Fitting an Antibody Fv to the UPF0102 Protein A3F13_00320

The site on the bacterial UPF0102 protein A3F13_00320 poses a problem of mixed chemistry. Hydrophobic side chains from helices and strands lie among charged residues and exposed loop backbone, so a binder must cover nonpolar surface while satisfying the polar groups it takes from water. All structures here, and the binding verdicts drawn from them, are computed rather than measured.

Target sequence: MSVDLEKNTVVIGNLAEEDACQFLKKQGLIFVEKNFTVYDQNGKKNGEIDLIMRDGDYHVFIEVKTRSNPNYGNSLEMISKQKIARIIRTATRFLQHGDLLDNTYCRFDVIGISQSLEKPNTQTITWIKDAFQVQY

Starting Fv: VH: QVQLVQSGAEVKKPGASVKVSCKASGYTFILSYINWVRQAPRQGLEWMGMIRVEDGDTRYAQKFKDRVTMTRDTSTSTVYMELSSLRSEDTAVYYCARSDAAILFLTLSYWGQGTLVTVSS VL: DIVMTQTPLSLSVTPGQPASISCRSSESIENSNGLILLYWYLHKPGQPPQLLIYLAEDLESGVPDRFSGSGSGTDFTLKISRVEAEDVGVYYCMQGLQIPPTFGGGTKVEIK

Structure prediction before any mutation:
Amino acid sequence: MSVDLEKNTVVIGNLAEEDACQFLKKQGLIFVEKNFTVYDQNGKKNGEIDLIMRDGDYHVFIEVKTRSNPNYGNSLEMISKQKIARIIRTATRFLQHGDLLDNTYCRFDVIGISQSLEKPNTQTITWIKDAFQVQY
Amino acid sequence: QVQLVQSGAEVKKPGASVKVSCKASGYTFILSYINWVRQAPRQGLEWMGMIRVEDGDTRYAQKFKDRVTMTRDTSTSTVYMELSSLRSEDTAVYYCARSDAAILFLTLSYWGQGTLVTVSS
Amino acid sequence: DIVMTQTPLSLSVTPGQPASISCRSSESIENSNGLILLYWYLHKPGQPPQLLIYLAEDLESGVPDRFSGSGSGTDFTLKISRVEAEDVGVYYCMQGLQIPPTFGGGTKVEIK
Repeated sequence: MSVDLEKNTVVIGNLAEEDACQFLKKQGLIFVEKNFTVYDQNGKKNGEIDLIMRDGDYHVFIEVKTRSNPNYGNSLEMISKQKIARIIRTATRFLQHGDLLDNTYCRFDVIGISQSLEKPNTQTITWIKDAFQVQY
Repeated sequence: QVQLVQSGAEVKKPGASVKVSCKASGYTFILSYINWVRQAPRQGLEWMGMIRVEDGDTRYAQKFKDRVTMTRDTSTSTVYMELSSLRSEDTAVYYCARSDAAILFLTLSYWGQGTLVTVSS
Repeated sequence: DIVMTQTPLSLSVTPGQPASISCRSSESIENSNGLILLYWYLHKPGQPPQLLIYLAEDLESGVPDRFSGSGSGTDFTLKISRVEAEDVGVYYCMQGLQIPPTFGGGTKVEIK
């Protein structure tokens, strides 16, 4: 597999999580980690956070979503309740693992990435801050 | 290392007040809630209230709200719980406990050593 | 206030044998995210309480995996697969959905 050929194809097509990271860095956020994954005692994946950034005193847990159809106009893609619960549990494990529970605020954001209809080979990035919260 | 260190044991008469301190060390103090939980002799655990260290916002259990005051002093990383109009049934060990301000609200992960308050005539 | 009821009041367990503790809430303690805001604490003699389990089933850091939590609706269970001498103490469940958070009455675990 040629690295240069596939790298050019991936840059044009999509490295969604890296693109989200670079966009958020330009917004002043600091990279922490991507694809943080927790496993159960049988080695089975039990949760994943796509991207983790810092915004001041906040750790921001980011779900990155891509749209495969550029004509998918104003339809909003909701995150299921089951996925939200899994993201919250996984974020908690991240904070415990890093001994950060006492040292940070957190919030949950969504980055949507789709192909621009105006400029082919460019992306439209939608950033939804505080897309959901732990309900109390 | 995270620590919560409480003031020493106290003996009070009915009708008096007590003020227990809880000094935090080993972490950034402002990003937490400090909760107060007590245990009377041969009784279970009873939550009394909490204070958000950042801004001093308080929530009290209804049972205590007319007699309890919680404050903080960010310069010394210390929280105070004052209980007034003491009665013999207020004899208990009083614990401070820290909960996360971020995601696991009300999870009591770190506890002080406890302060025995004895109310006797 | 949400009432938490624990059973049994005490257990006397042969070392190496399992133990099971029940906790029942007077109403659902599930939030709108689908998280069950149930916690388990162990209060050993001479020590402050320590967190064992959060969100009904998740182990706190450093807690041995012989501890497990489960449950749904209003019925919750803490299990110890093999009781050891260091597990002696009083176990409390707590709900964290509503202020005030409320504790169960406790279950004393002893070795016989």

Numbering is sequential along each chain. Binder residues are marked VH or VL, and unmarked residues belong to the target. Each mutant is made from, and compared with, the best design so far.

VH I103->R with VL L59->Y, applied to the starting design, is predicted to yield a far looser binder. VH I103, in CDR-H3, nestles among A91, L95, C106 and F108, whereas VL L59 only grazes Q96. The mutant cannot be placed reliably on the target. Burying a charge in that hydrophobic patch is a plausible cause, though the two substitutions are not separated.

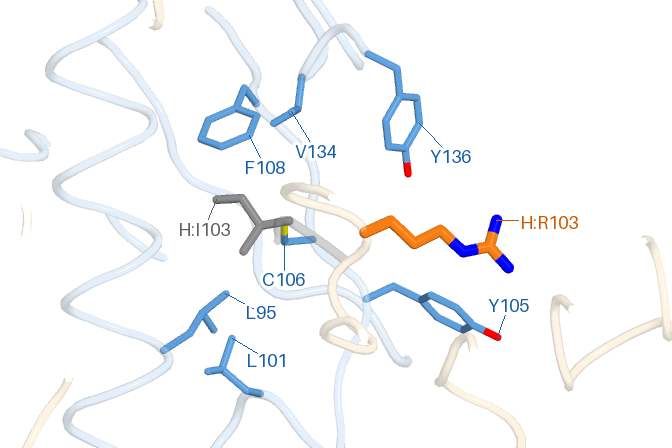
VH I103->R near L95, C106 and F108, with the old side chain gray, the new one orange and target residues blue. Each close-up shows one of several predicted models, with close polar atoms joined by dashes; the text counts only contacts that most of the models share.

For VH D100->S, the prediction is improved binding. Both side chains rest against L101, but serine also hydrogen-bonds to its backbone, and VH T28 gains a backbone hydrogen bond with D102. A small neutral hydroxyl probably suits this acidic loop better than a carboxylate does. This substitution is carried forward.

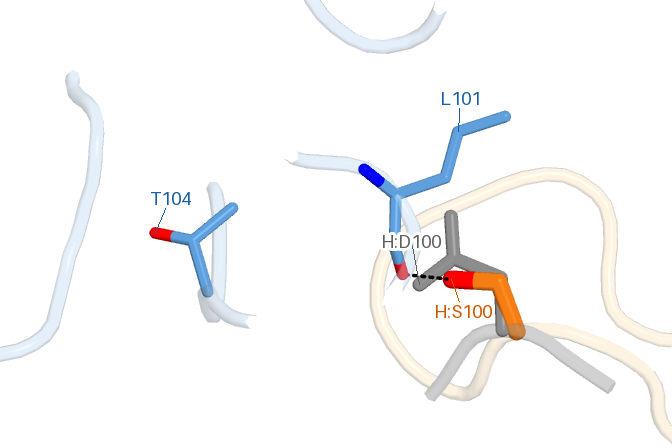
VH D100->S beside L101 and T104.

With VL Y54->S included, the binder is expected to underperform the best design so far. This framework tyrosine lies against T92 and Q96 and hydrogen-bonds to Q96. Serine keeps no steady contact, apparently being too short to reach the helix.

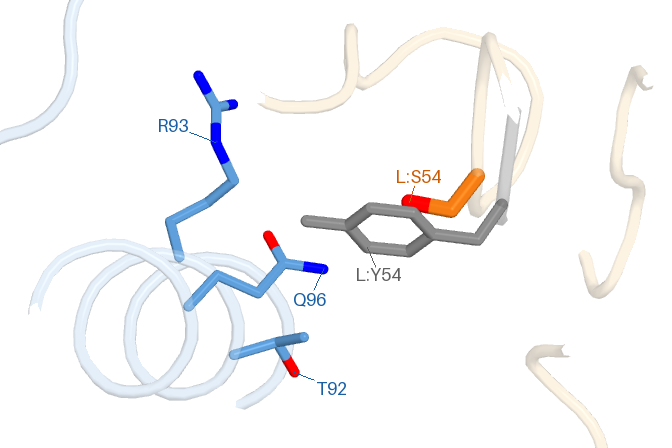
VL Y54->S facing T92, R93 and Q96.

Within the binder, VH S100->I plus VH I103->M greatly decreases predicted affinity. Isoleucine has no hydroxyl to bond with the L101 backbone, and the bond between VH T28 and D102 also disappears. Methionine stays on the hydrophobic patch but trades C106 for T92. Either substitution may contribute to the loss.

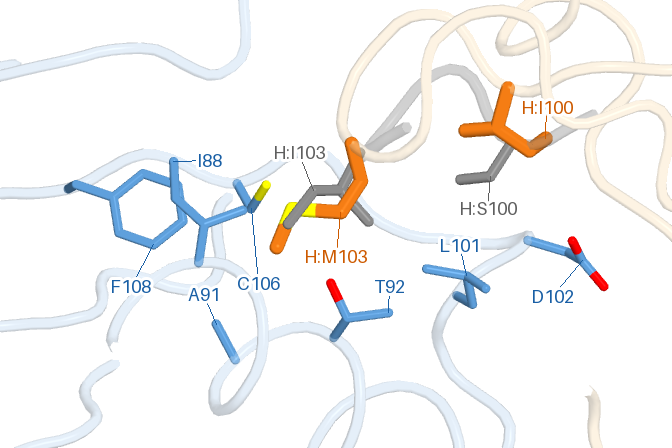
VH S100->I and VH I103->M among T92, L101, D102, C106 and F108.

Under VH F105->R and VL N33->Q, modelled affinity moves upward. Arginine holds Y136 much as phenylalanine does, through close contact and a backbone hydrogen bond. Glutamine, in CDR-L1, keeps the bonds to the Q133 and Q135 backbone while giving up A85 and I88, and VL L97 now meets Y136. These contacts do not clearly explain the gain. Both substitutions are carried forward.

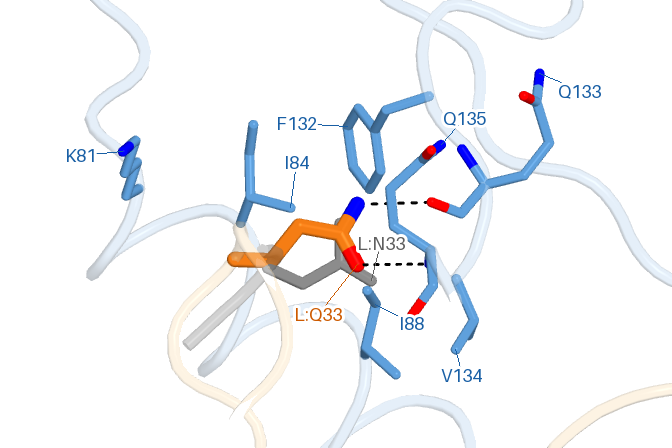
VL N33->Q near I84, Q133, V134 and Q135.

As for VL Q33->F with VL Y54->S, the binder ends up with far worse predicted binding. Phenylalanine touches I84 and I88 but cannot reproduce the amide's hydrogen bonds to the target backbone. Serine again forfeits tyrosine's hold on the helix, so two polar anchors go at once.

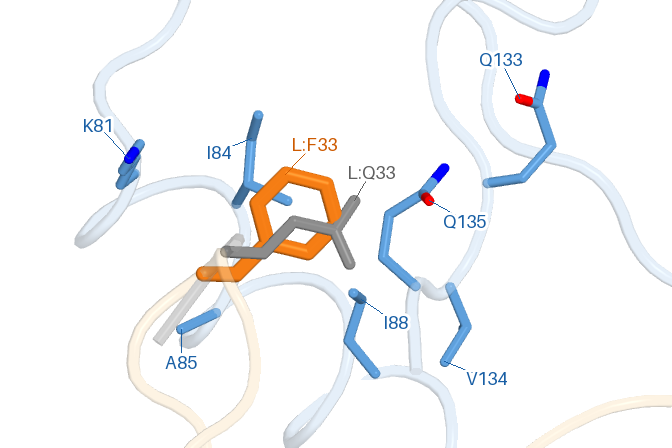
VL Q33->F near I84, I88, Q133 and Q135.

VL N31->E yields a binder predicted to be about equivalent to the best design so far. Glutamate retains a hydrogen bond to the Q135 backbone, although nearby VL Q33 loses its own. The loop seems to tolerate the exchange, which is not kept.

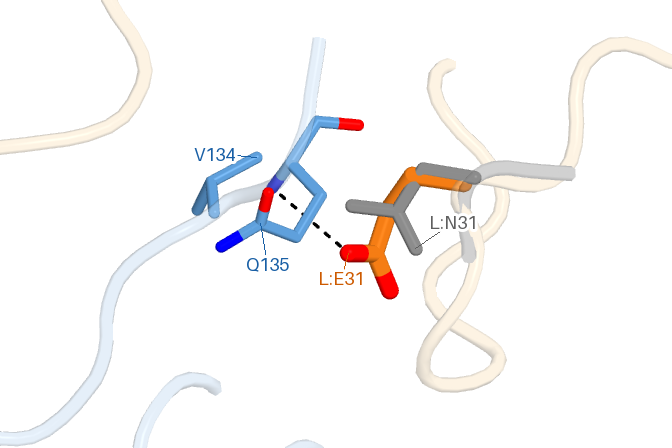
VL N31->E beside V134 and Q135.

For VL S32->W with VL Y54->S, the computed verdict is greatly weakened binding. Tryptophan, despite its bulk, only brushes K81 and Q135, as the original serine does. Removing the tyrosine again uncovers T92 and Q96, and VL E60 also loses its hydrogen bond to Q96. The missing tyrosine probably accounts for at least part of the decline.

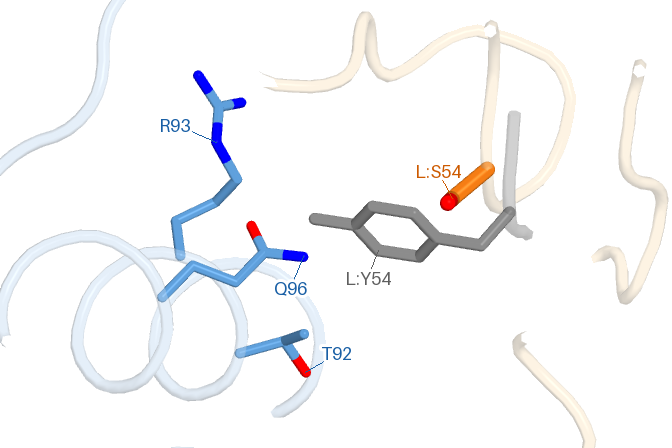
VL Y54->S alongside T92, R93 and Q96.

With VH T107->M and VL E60->F included, the binder is expected to outbind the best design so far. Methionine reaches L101, whereas threonine has no steady partner. Phenylalanine exchanges a hydrogen bond to Q96 for packing against it, and VL S61 gains a backbone hydrogen bond to that residue. Added nonpolar contact is a likely benefit of the pair, and both are carried forward.

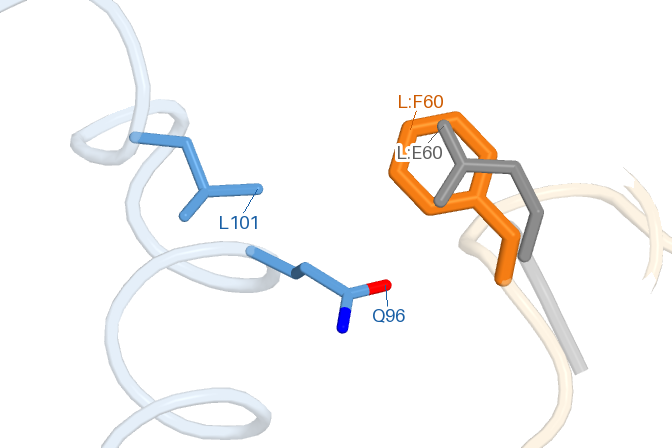
VL E60->F near Q96 and L101.

Combining VH R98->Y with VL L35->I decreases predicted affinity. Tyrosine bonds to the L101 backbone but gives up arginine's salt bridge with D102. Isoleucine keeps A85 and I88 but loses R89, while VH I103 slips off T92 and L95. The new hydrogen bond apparently cannot repay these losses.

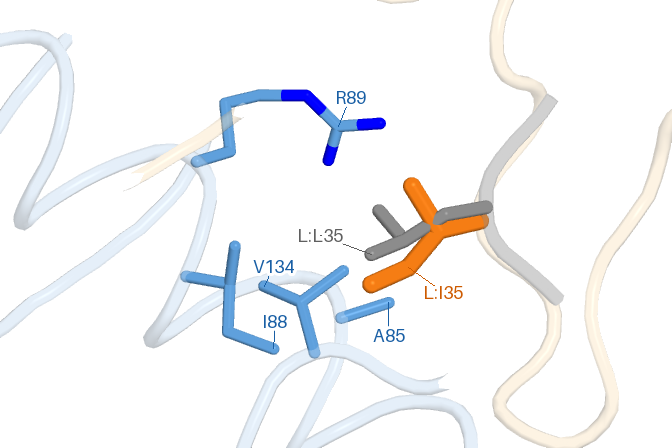
VL L35->I beside A85, I88 and R89.

Under VH I30->D and VH Y110->N, modelled affinity hardly moves. VH I30 only skims Y105, and neither VH Y110 nor either replacement steadily touches the target. These positions seem to have little to lose, and the pair is not kept.

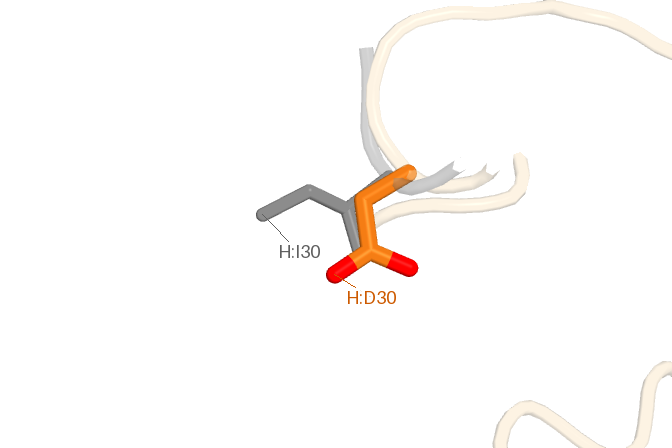
VH I30->D, with no target residue close enough to draw.

As for VL Y54->R with VL E57->R, the binder is predicted to bind far worse. VL R54 turns from T92 and Q96 toward D99 and L101, and VL R57 loses glutamate's salt bridge with R89. The Fv shifts, breaking CDR-H1 contacts with D102 and N103. Repulsion from the helix bearing R89 and R93 may drive this movement.

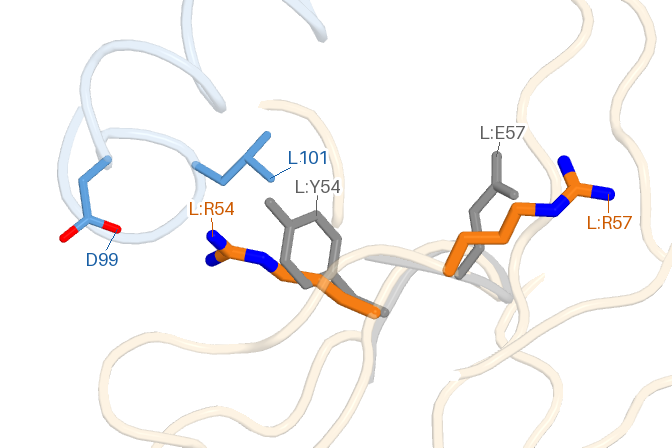
VL Y54->R and VL E57->R with D99 and L101, the old binder laid onto the new pose.

VH L104->G with VL Q33->N is predicted to yield a looser binder. Glycine gains a backbone hydrogen bond to Y136 but abandons T92, and neighboring VH I103 loses I88 and F108. Asparagine preserves the bonds to Q133 and Q135 while trading I84 for I88. A more flexible CDR-H3, the shorter amide, or both could be responsible.

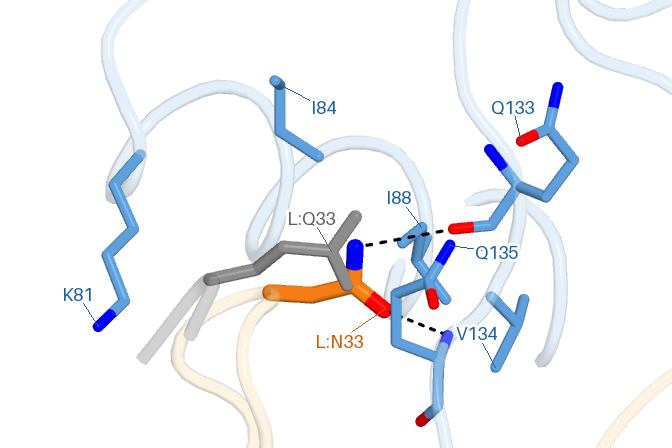
VL Q33->N near I84, I88, Q133 and Q135.

For VL Q33->R with VL L59->K, the prediction is weakened binding. Arginine keeps the hydrogen bond to the Q133 backbone but not to Q135, and VL L37 and VL L97 both leave Y136. Lysine remains as peripheral as the leucine it replaces, which suggests that the cost arises at the target's C-terminal tail.

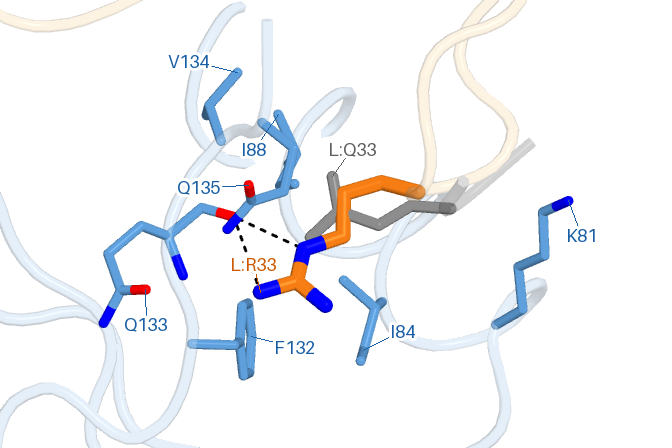
VL Q33->R near K81, I84, Q133 and Q135.

With VH I103->L included, the binder is expected to track the best design so far closely. Leucine retains T92 and F108, loses I88 and L95, and gains C106 and a backbone hydrogen bond to Y136. The patch seems to accept either branched shape, and isoleucine stays.

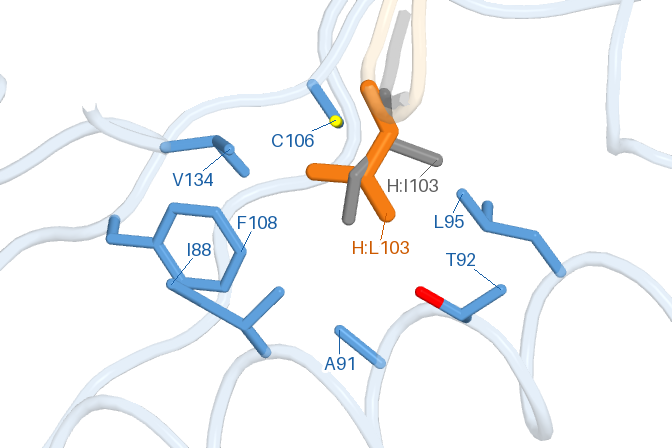
VH I103->L among I88, T92, L95, C106 and F108.

Within the binder, VH I30->T plus VL E57->Y leaves predicted affinity about the same. Threonine, like isoleucine, only grazes Y105, and tyrosine gives up the salt bridge with R89. That bridge may be dispensable because VL D58 also pairs with R89. Neither substitution is kept.

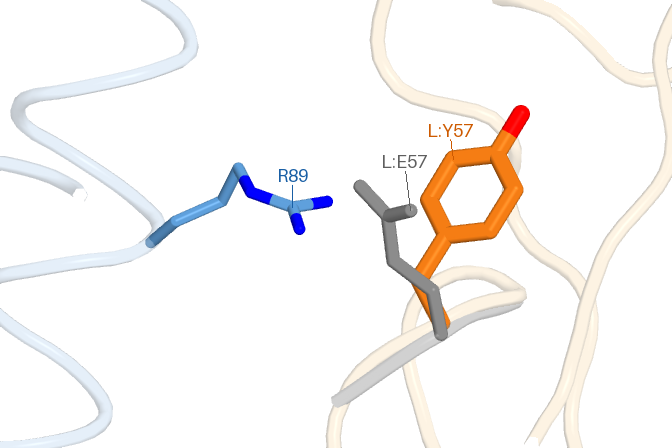
VL E57->Y beside R89.

The best design overall carries VH D100->S, VH F105->R, VH T107->M, VL N33->Q and VL E60->F, and is predicted to bind far better than the start.

Final Fv: VH: QVQLVQSGAEVKKPGASVKVSCKASGYTFILSYINWVRQAPRQGLEWMGMIRVEDGDTRYAQKFKDRVTMTRDTSTSTVYMELSSLRSEDTAVYYCARSSAAILRLMLSYWGQGTLVTVSS VL: DIVMTQTPLSLSVTPGQPASISCRSSESIENSQGLILLYWYLHKPGQPPQLLIYLAEDLFSGVPDRFSGSGSGTDFTLKISRVEAEDVGVYYCMQGLQIPPTFGGGTKVEIK

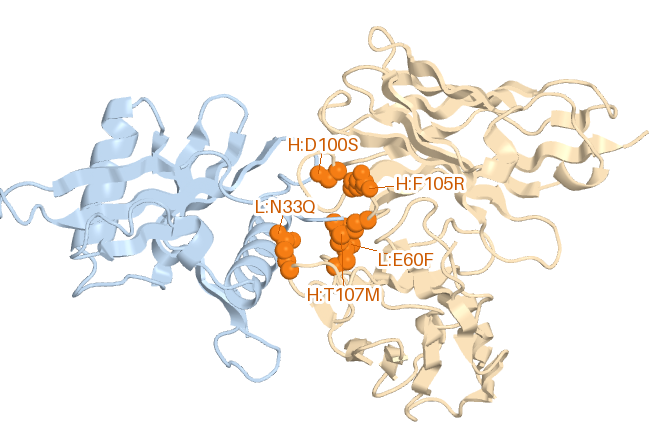
The final complex, with the target pale blue, the binder pale orange and side chains that differ from the start as orange spheres.

Against this target, the predictions favor a hydrophobic center surrounded by polar anchors. The center calls for isoleucine or leucine at VH 103, against the patch around F108. At the L101 and D102 loop, they favor a small hydroxyl at VH 100, the only gain isolated by a single substitution. On the helix, they favor tyrosine at VL 54 to cover T92 and bond to Q96.

Paired substitutions give less certain support to arginine at VH 98 opposite D102, glutamine at VL 33 along the tail's backbone, arginine at VH 105 against Y136, and nonpolar side chains at VH 104, VH 107 and VL 60. The predictions argue against shortening VL 54 to serine and, more tentatively, against burying charge at VH 103, removing the amide at VL 33, or presenting arginines to the basic helix.